# Mutating a minibinder against a bacterial HPt domain

The target is a bacterial HPt domain-containing protein.

Target sequence: MNLKDALELAGVDYEMTLNRFSNNAMLLERFVKKFPNDKTFEELDAAVGDKRYGDVERSAHTLKGIAANLGFQYLSDLSAEVVNLVRSDHYDKDNIGIAFSRVAEEYEKVVSCVNRLD

Starting minibinder: MSNREEAEEAARQLRERLKELGRPELGDGIYKMFMDMIEGERATFKNPEESENDPFYAWLPEMIPDALELLEEHIKKEDAQ

A model of the two together, with the target as the first chain:
Amino acid sequence: MNLKDALELAGVDYEMTLNRFSNNAMLLERFVKKFPNDKTFEELDAAVGDKRYGDVERSAHTLKGIAANLGFQYLSDLSAEVVNLVRSDHYDKDNIGIAFSRVAEEYEKVVSCVNRLD
Amino acid sequence: MSNREEAEEAARQLRERLKELGRPELGDGIYKMFMDMIEGERATFKNPEESENDPFYAWLPEMIPDALELLEEHIKKEDAQ
């Protein structure tokens, strides 16, 4: 699958994202292909499982930033929700787990789409 | 240096290398790309100084060696046609 089709399958606004990458599709593809190997999601998953909420905040905030720049905006918005919940004075462990499960579901979809690149 | 300062330095070095390869406009565009990403991330913090060692800024310079290798290879192929 070519880059445009794979990213649009993942819900990316391709033209806007390509423009962010200086209209360099080869560079955008390199960044996108590296995304499944980035450790941030793995670290977030481990921190949630271990209830290390300072690390949850840090990893979710980083994932939000990376996802937004690669055009994975829904993944970024879901990651931002985890950040907001963990920053609240009254965060509920069940709500953080539910918000993270939505991050995990979207992350797997994004990775599946990226893995369809030639 | 902070992670942010390291990311900015890496972006400057990539720009200079592309200029040396005869692609100054490409270098400028990619430099702007990195600086927009850096400033965009900084703007998400309530106190911008808290962003200085954000792991996001470690992510950007990790991408630069691979990006440079790819761009150099492509430029050499274009120049050899």

All structures and binding changes here were computed rather than measured, with each outcome reflecting how a prediction model judged that variant's interface.

## Around the target's H61

The first mutant combined F45V and P55I in the binder. Loop residue F45 lay against the target's H61, and P55, in helix 3, against the target's T62. With both mutations, affinity was predicted to hold roughly steady, so the starting design remained the parent. V45 only grazed H61, I55 kept the T62 contact, and the binder's A67 picked up the target's F31. Small gains and losses may have cancelled.

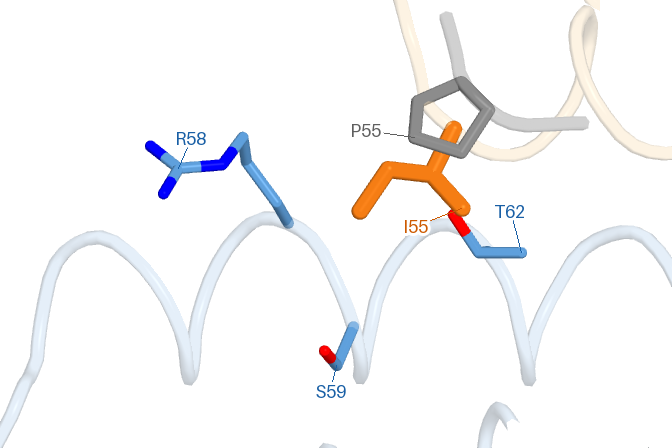
P55I beside the target's R58, S59 and T62, with the old side chain in gray, the new one in orange and target residues in blue. Throughout, dashed lines are the polar contacts of just the one model drawn; some don't hold up in repeat predictions, and the text doesn't count them.

Next came E41Y with P55G, which removed a helix 2 glutamate hydrogen-bonded to the target's H61 and the proline resting on the target's T62. This mutant came out ahead in the prediction and became the parent. Y41 kept the hydrogen bond and added packing against the target's H61 and G65, while G55 hardly reached T62. Glycine leaves room on a helix surface for a neighboring ring, so tyrosine plausibly filled space that glutamate could not, although neither mutation was tried alone.

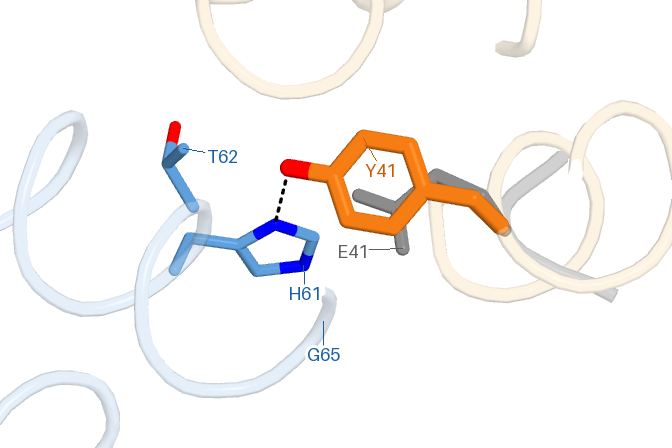
E41Y with the target's H61, T62 and G65.

I30K and Y41H changed the new tyrosine along with a helix 2 isoleucine that leaned on the target's L27. The computed effect on binding was negative. K30 still touched L27, and the backbone of the binder's G55 gained a hydrogen bond to the target's T62. H41, however, only packed against the target's H61, losing both the hydrogen bond and the G65 contact. The shorter ring may have lacked reach, and a charge beside leucine may also have cost something.

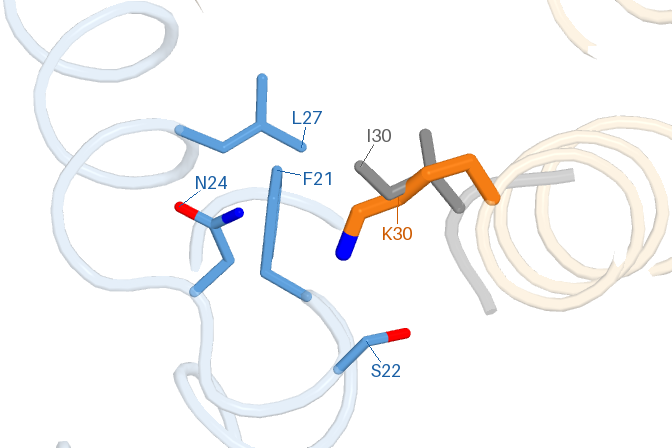
I30K near the target's F21, S22, N24 and L27.

## Helix 3 and the target's R30, K34 and I66

G29A was paired with D66E. The binder's G29 just brushed the target's S22, while its D66 packed against the target's R30 and K34 and formed salt bridges with them. The pair was predicted to be a wash, and the parent stayed. The backbone of A29 hydrogen-bonded to S22, and E66 kept the salt bridges but no longer packed on R30. This basic patch seemed to accept either length of acid.

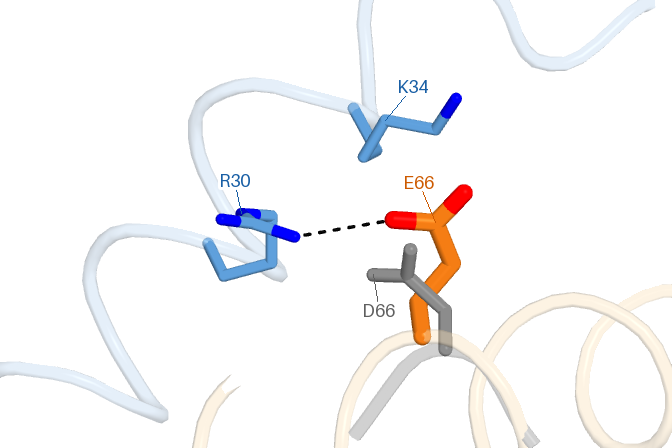
D66E facing the target's R30 and K34.

The same aspartate was replaced in D66Q, together with T44Y at a helix 2 threonine that scarcely touched the target's H61 in this parent. Affinity was expected to fall. Y44 packed against H61, but Q66 offered only a hydrogen bond to the target's K34, with no salt bridges and no contact with the target's R30. Letting go of R30 may have mattered, though the bulky tyrosine could also have been responsible.

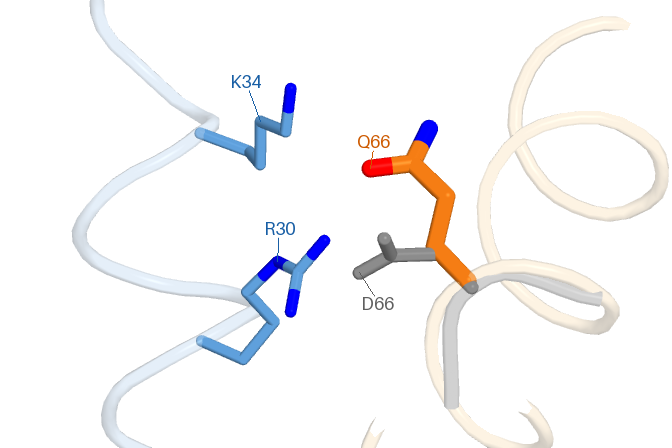
D66Q with the target's R30 and K34.

F56M and L70I altered two hydrophobic residues in helix 3. The binder's F56 covered the target's G65, I66 and N69, and its L70 lay on the target's M26 and R30. The model placed this mutant behind the parent. Both replacements touched the same residues as before, so the contacts alone gave no explanation. Shape might have counted, since methionine lacks a flat, rigid face and isoleucine branches closer to the backbone than leucine.

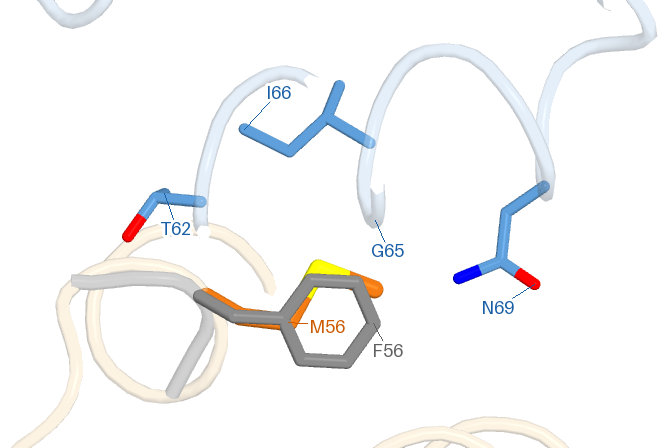
F56M against the target's T62, G65, I66 and N69.

## The target's F21, M26 and L27

A10L changed a helix 1 residue with no steady target contact, and M33L a helix 2 methionine that sat on the target's F21 and L27. Their joint effect on predicted binding was positive, making this mutant the new parent. L33 packed against the target's R20 and F21, while L10 stayed clear of the interface. Leucine has fewer rotatable bonds than methionine and may have settled more readily against the ring, but L10 could equally have helped by firming up the binder's fold.

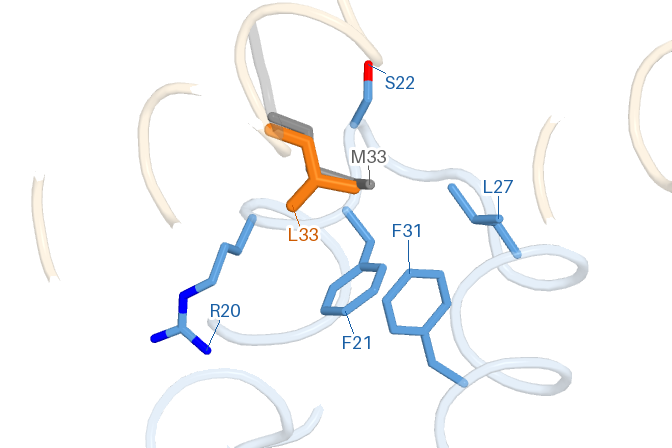
M33L among the target's R20, F21, S22, L27 and F31.

M37Q and L71N put amides in place of two nonpolar side chains. M37, in helix 2, packed against the target's F21 and N69, whereas L71, in helix 3, only skimmed the target's N24 and M26. The prediction was a major setback. The model could not place the binder with confidence, leaving no new contacts to interpret. Glutamine may have been a poor partner for F21, or asparagine may have unsettled helix 3.

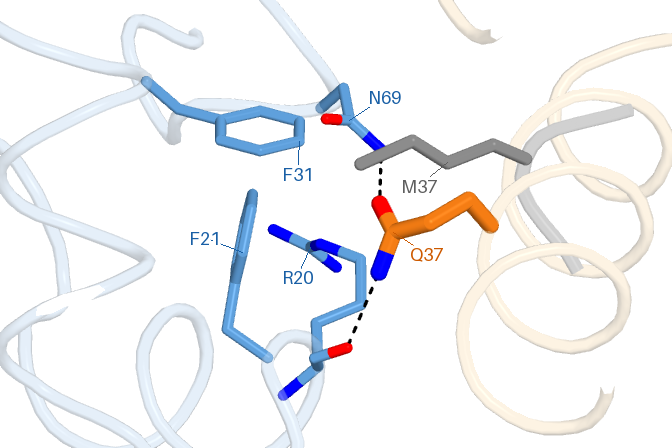
M37Q near the target's R20, F21, F31 and N69.

I30L and F45Y were conservative swaps at the binder residues touching the target's L27 and H61, respectively. For a binder carrying both, predicted affinity dropped sharply. L30 still met L27 and Y45 still met H61, so the contacts did not account for the loss. Chemically similar residues were apparently not interchangeable at one or both positions.

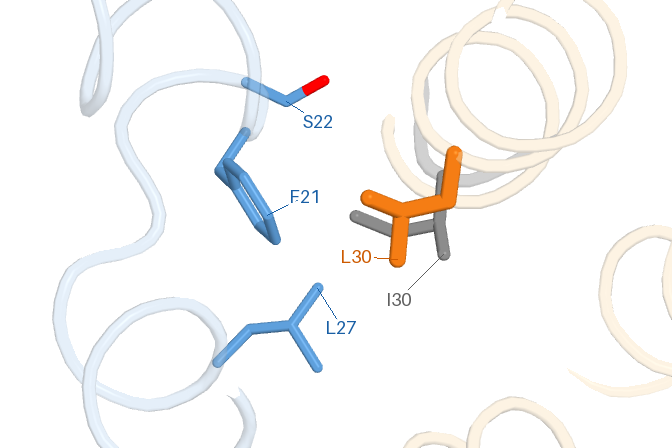
I30L beside the target's F21, S22 and L27.

M63R and L70E brought charges into helix 3. The binder's M63 rested on the target's F31 and K34, and its L70 now spanned the target's M26, L27 and R30. This mutant was computed to fall far behind the parent. E70 formed a salt bridge with R30 but lost L27. R63 kept the old partners while placing its positive charge close to K34, which also lost its packing with the binder's D66. Repulsion and poorer nonpolar cover probably outweighed the new salt bridge.

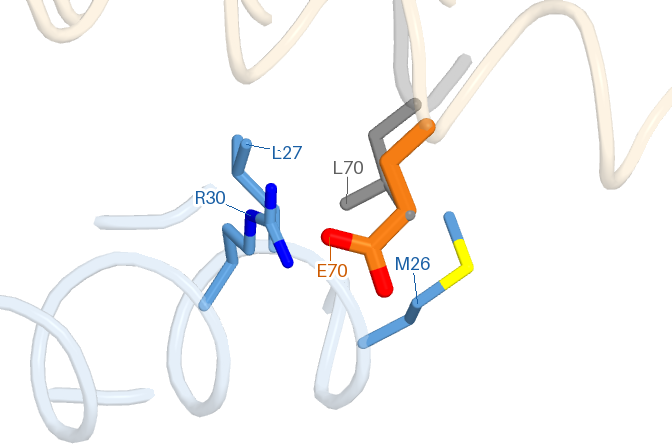
L70E with the target's M26, L27 and R30.

In L33I with D66N, the outgoing leucine packed against the target's R20 and F21. The outgoing aspartate touched the target's R30 and K34, forming a salt bridge with R30 in this parent. The modelled effect on binding was negative. I33 traded R20 for the target's S22, N66 reduced the salt bridge to a hydrogen bond, and the binder's M37 lost the target's N69. Isoleucine's early branch may have disturbed the seating of helix 2, with the lost charge possibly contributing.

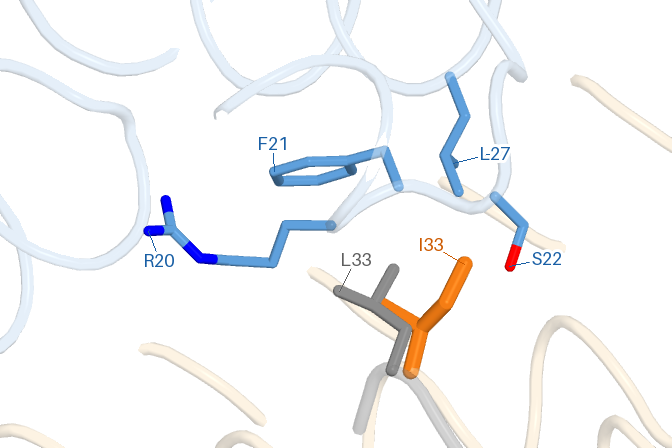
L33I near the target's R20, F21, S22 and L27.

L33N and L70V replaced both that leucine on the target's R20 and F21 and the one across the target's M26, L27 and R30. The pair was predicted to be a large setback. N33 touched R20 and hydrogen-bonded to its backbone and to the target's S22, but left F21. The shorter V70 no longer reached L27. New hydrogen bonds apparently could not make up for uncovering hydrophobic surface.

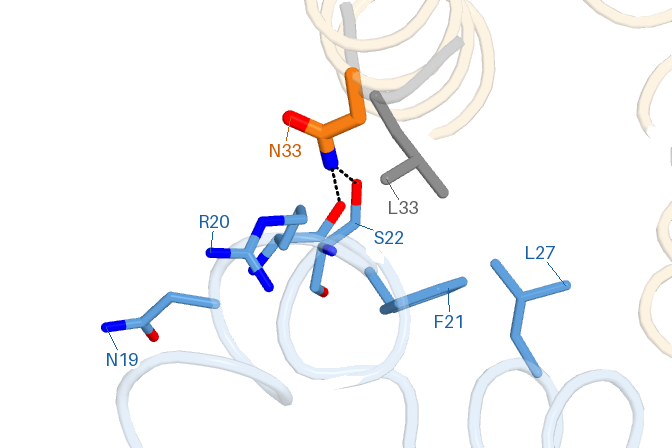
L33N with the target's N19, R20, F21, S22 and L27.

## The target's H61 to N69 stretch and the binder's outlying positions

T44E came with G55P, which restored the original proline. The binder's T44 hydrogen-bonded to the target's H61 in this parent, and its G55 made only glancing contact with the target's T62. Affinity was expected to decline. E44 kept the hydrogen bond and added a salt bridge to the target's K64, while P55 packed against the target's R58. These added contacts did not explain the result, although exposed salt bridges often contribute little because water competes for both partners.

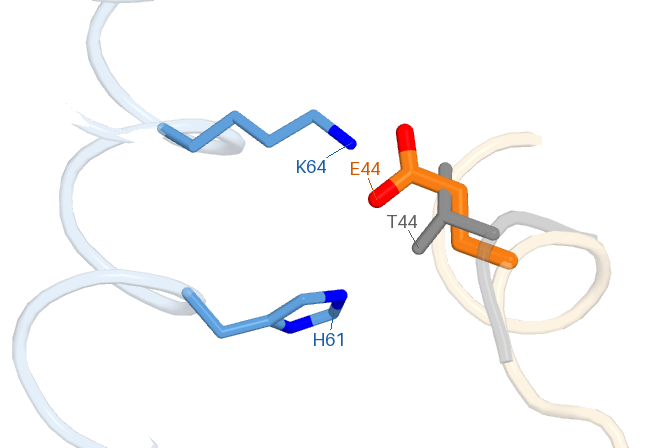
T44E beside the target's H61 and K64.

F56M returned, this time with L71I. The binder's F56 lay over the target's G65 and I66, and its L71 brushed the target's N24 and M26. The prediction put this mutant far behind the parent. M56 held on to I66 but lost G65, and I71 only grazed M26. Methionine had now appeared in two losing mutants, suggesting that the ring suited this flat spot better, though it was never the only change.

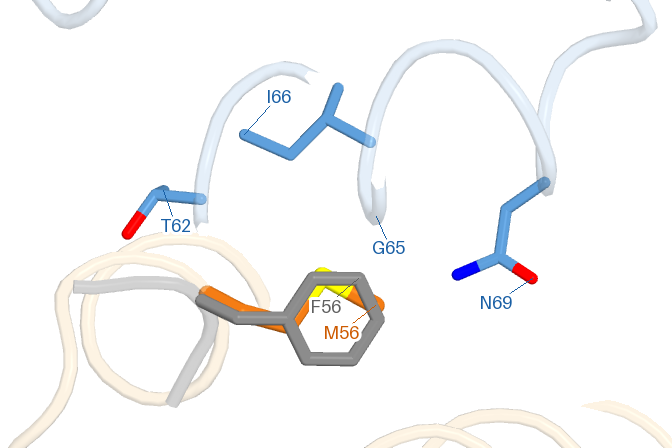
F56M with the target's T62, G65, I66 and N69.

G27A, in helix 2, and P61V, in helix 3, changed binder residues with no steady target contact. Their computed effect on binding was positive, and this mutant became the parent. Neither new residue made steady contact either, so any benefit was presumably indirect. Alanine favors a helix more than glycine does, and valine supplies the backbone NH that proline lacks, so either could have steadied the helices that present the binding residues.

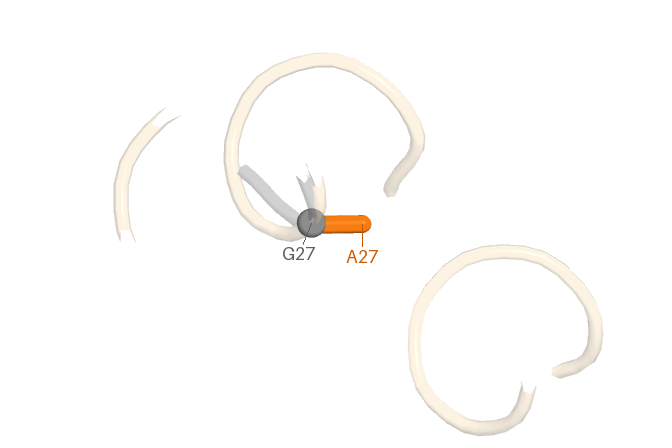
G27A in the binder, with no target residue close enough to be drawn.

L70N and L71P changed neighbors in helix 3, the first covering the target's M26, L27 and R30 and the second lightly touching the target's N24 and M26. The model called this a severe setback. Neither N70 nor P71 kept a steady hold on the target. Asparagine removed a hydrophobic side chain, and proline probably disrupted the helix that carried it.

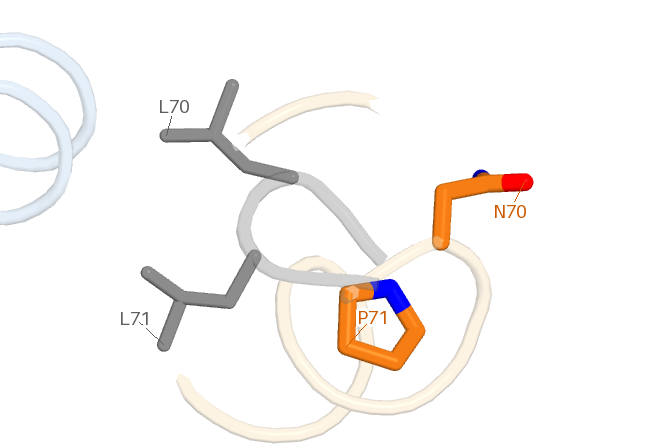
L70N and L71P, with the old binder laid onto the new pose and no target residue near enough to be drawn.

M37D and Y41L altered successive turns of helix 2. M37 packed against the target's F21 and N69, while Y41 hydrogen-bonded to the target's H61 and covered both it and G65. With these mutations, predicted affinity fell. D37 hydrogen-bonded to N69 but gave up F21, and L41 kept only its packing on H61. Nearby contacts shifted too: the binder's T44 lost H61, and its D54 switched from the target's T62 to H61. Losing cover over F21 and G65 was a plausible cause.

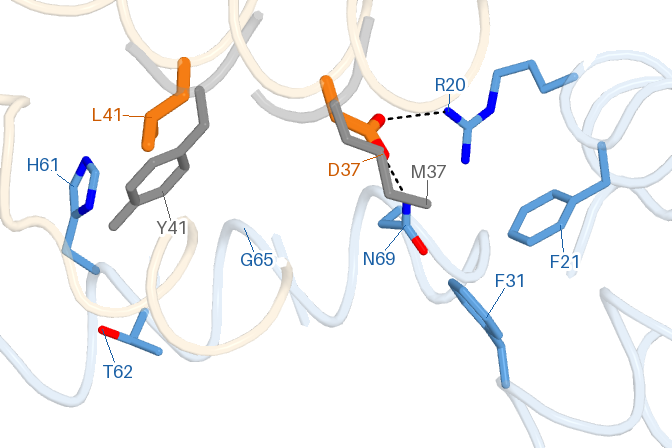
M37D and Y41L with the target's F21, H61, G65 and N69 among the surrounding residues.

F56I and L71M revisited the binder's ring over the target's G65 and I66 and its leucine at the fringe of the target's N24 and M26. This mutant trailed the parent in the prediction. I56 retained its partners and M71 made fuller contact with N24 and M26, so lost contacts were not the explanation. As with methionine, an aliphatic side chain at binder position 56 may have fitted less closely than phenylalanine.

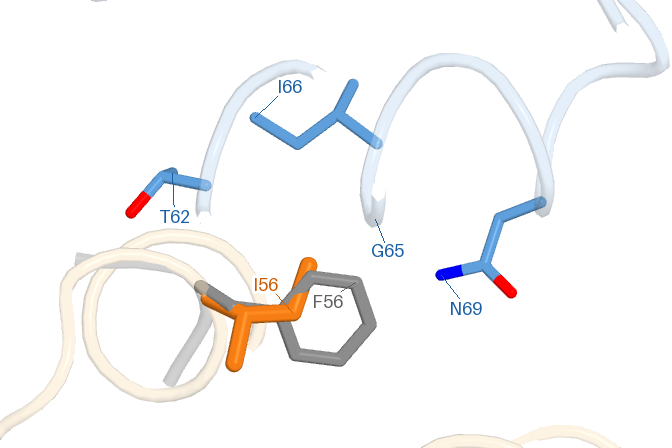
F56I against the target's T62, G65, I66 and N69.

L33Q and D66S replaced the leucine on the target's R20 and F21 and the aspartate that touched the target's K34 and formed a salt bridge with its R30. The predicted effect was about neutral, so the parent was kept. Unlike the earlier asparagine, Q33 still packed against F21, and it hydrogen-bonded to the target's S22. S66 hydrogen-bonded to R30 through both backbone and side chain, and still touched K34. Some packing on the target's L27 and N69 was lost, while the binder's F56 gained N69 and its M63 gained R30. These exchanges may have balanced out, suggesting that the salt bridge was dispensable in this setting.

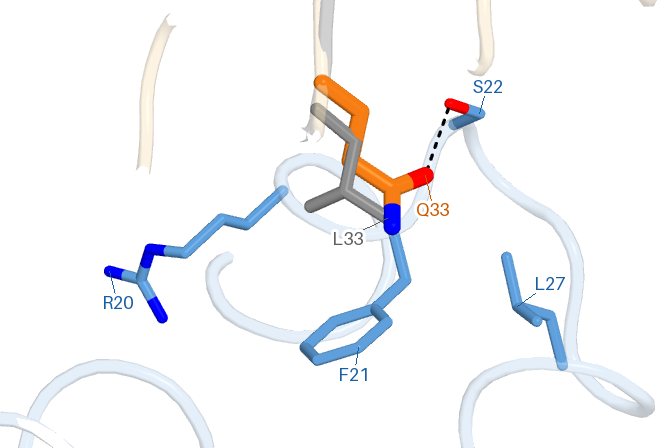
L33Q near the target's R20, F21, S22 and L27.

## The whole interface

The best design carried A10L, G27A, M33L, E41Y, P55G and P61V. Its predicted binding was far better than that of the starting design, and its interface was modelled with confidence.

Final minibinder: MSNREEAEELARQLRERLKELGRPELADGIYKLFMDMIEGYRATFKNPEESENDGFYAWLVEMIPDALELLEEHIKKEDAQ

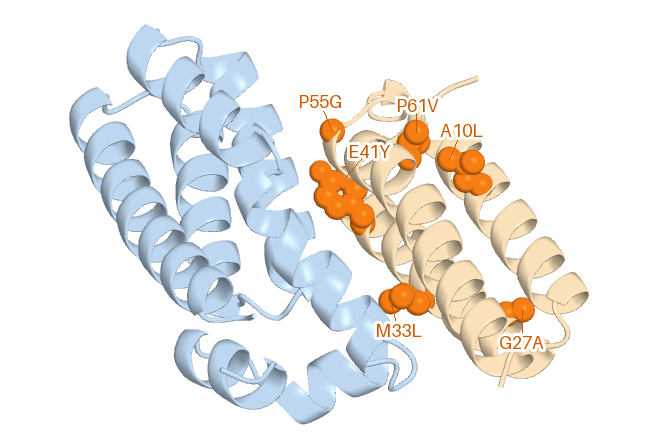
The final complex, with the target in pale blue, the binder in pale orange and side chains that differ from the start as orange spheres.

Because mutations came in pairs, the preferences at single positions remain inferences. On helix 2, the predictions favor hydrophobic cover, with I30 on the target's L27 and with L33 and M37 on the target's F21. They also favor tyrosine at binder position 41, where it can hydrogen-bond to the target's H61 and lie over G65, flanked by the binder's T44 and F45.

On helix 3, they favor the ring of F56 over the target's G65 and I66, an uncharged M63 beside the target's F31 and K34, and leucine at position 70 across the target's M26, L27 and R30. Binder position 66 suited an acid facing R30 and K34, though serine was tolerated in one pairing. The binder's F34 and W59, both on the target's F31, and its H74, on the target's M26, also carried the interface but were never varied.

The predictions argue against short polar residues that uncover the target's F21 or L27, positive charge near its K34, and proline at binder position 71. They favor preserving close nonpolar packing over adding salt bridges, and they suggest that changes supporting the binder's helices are worth trying even away from the target.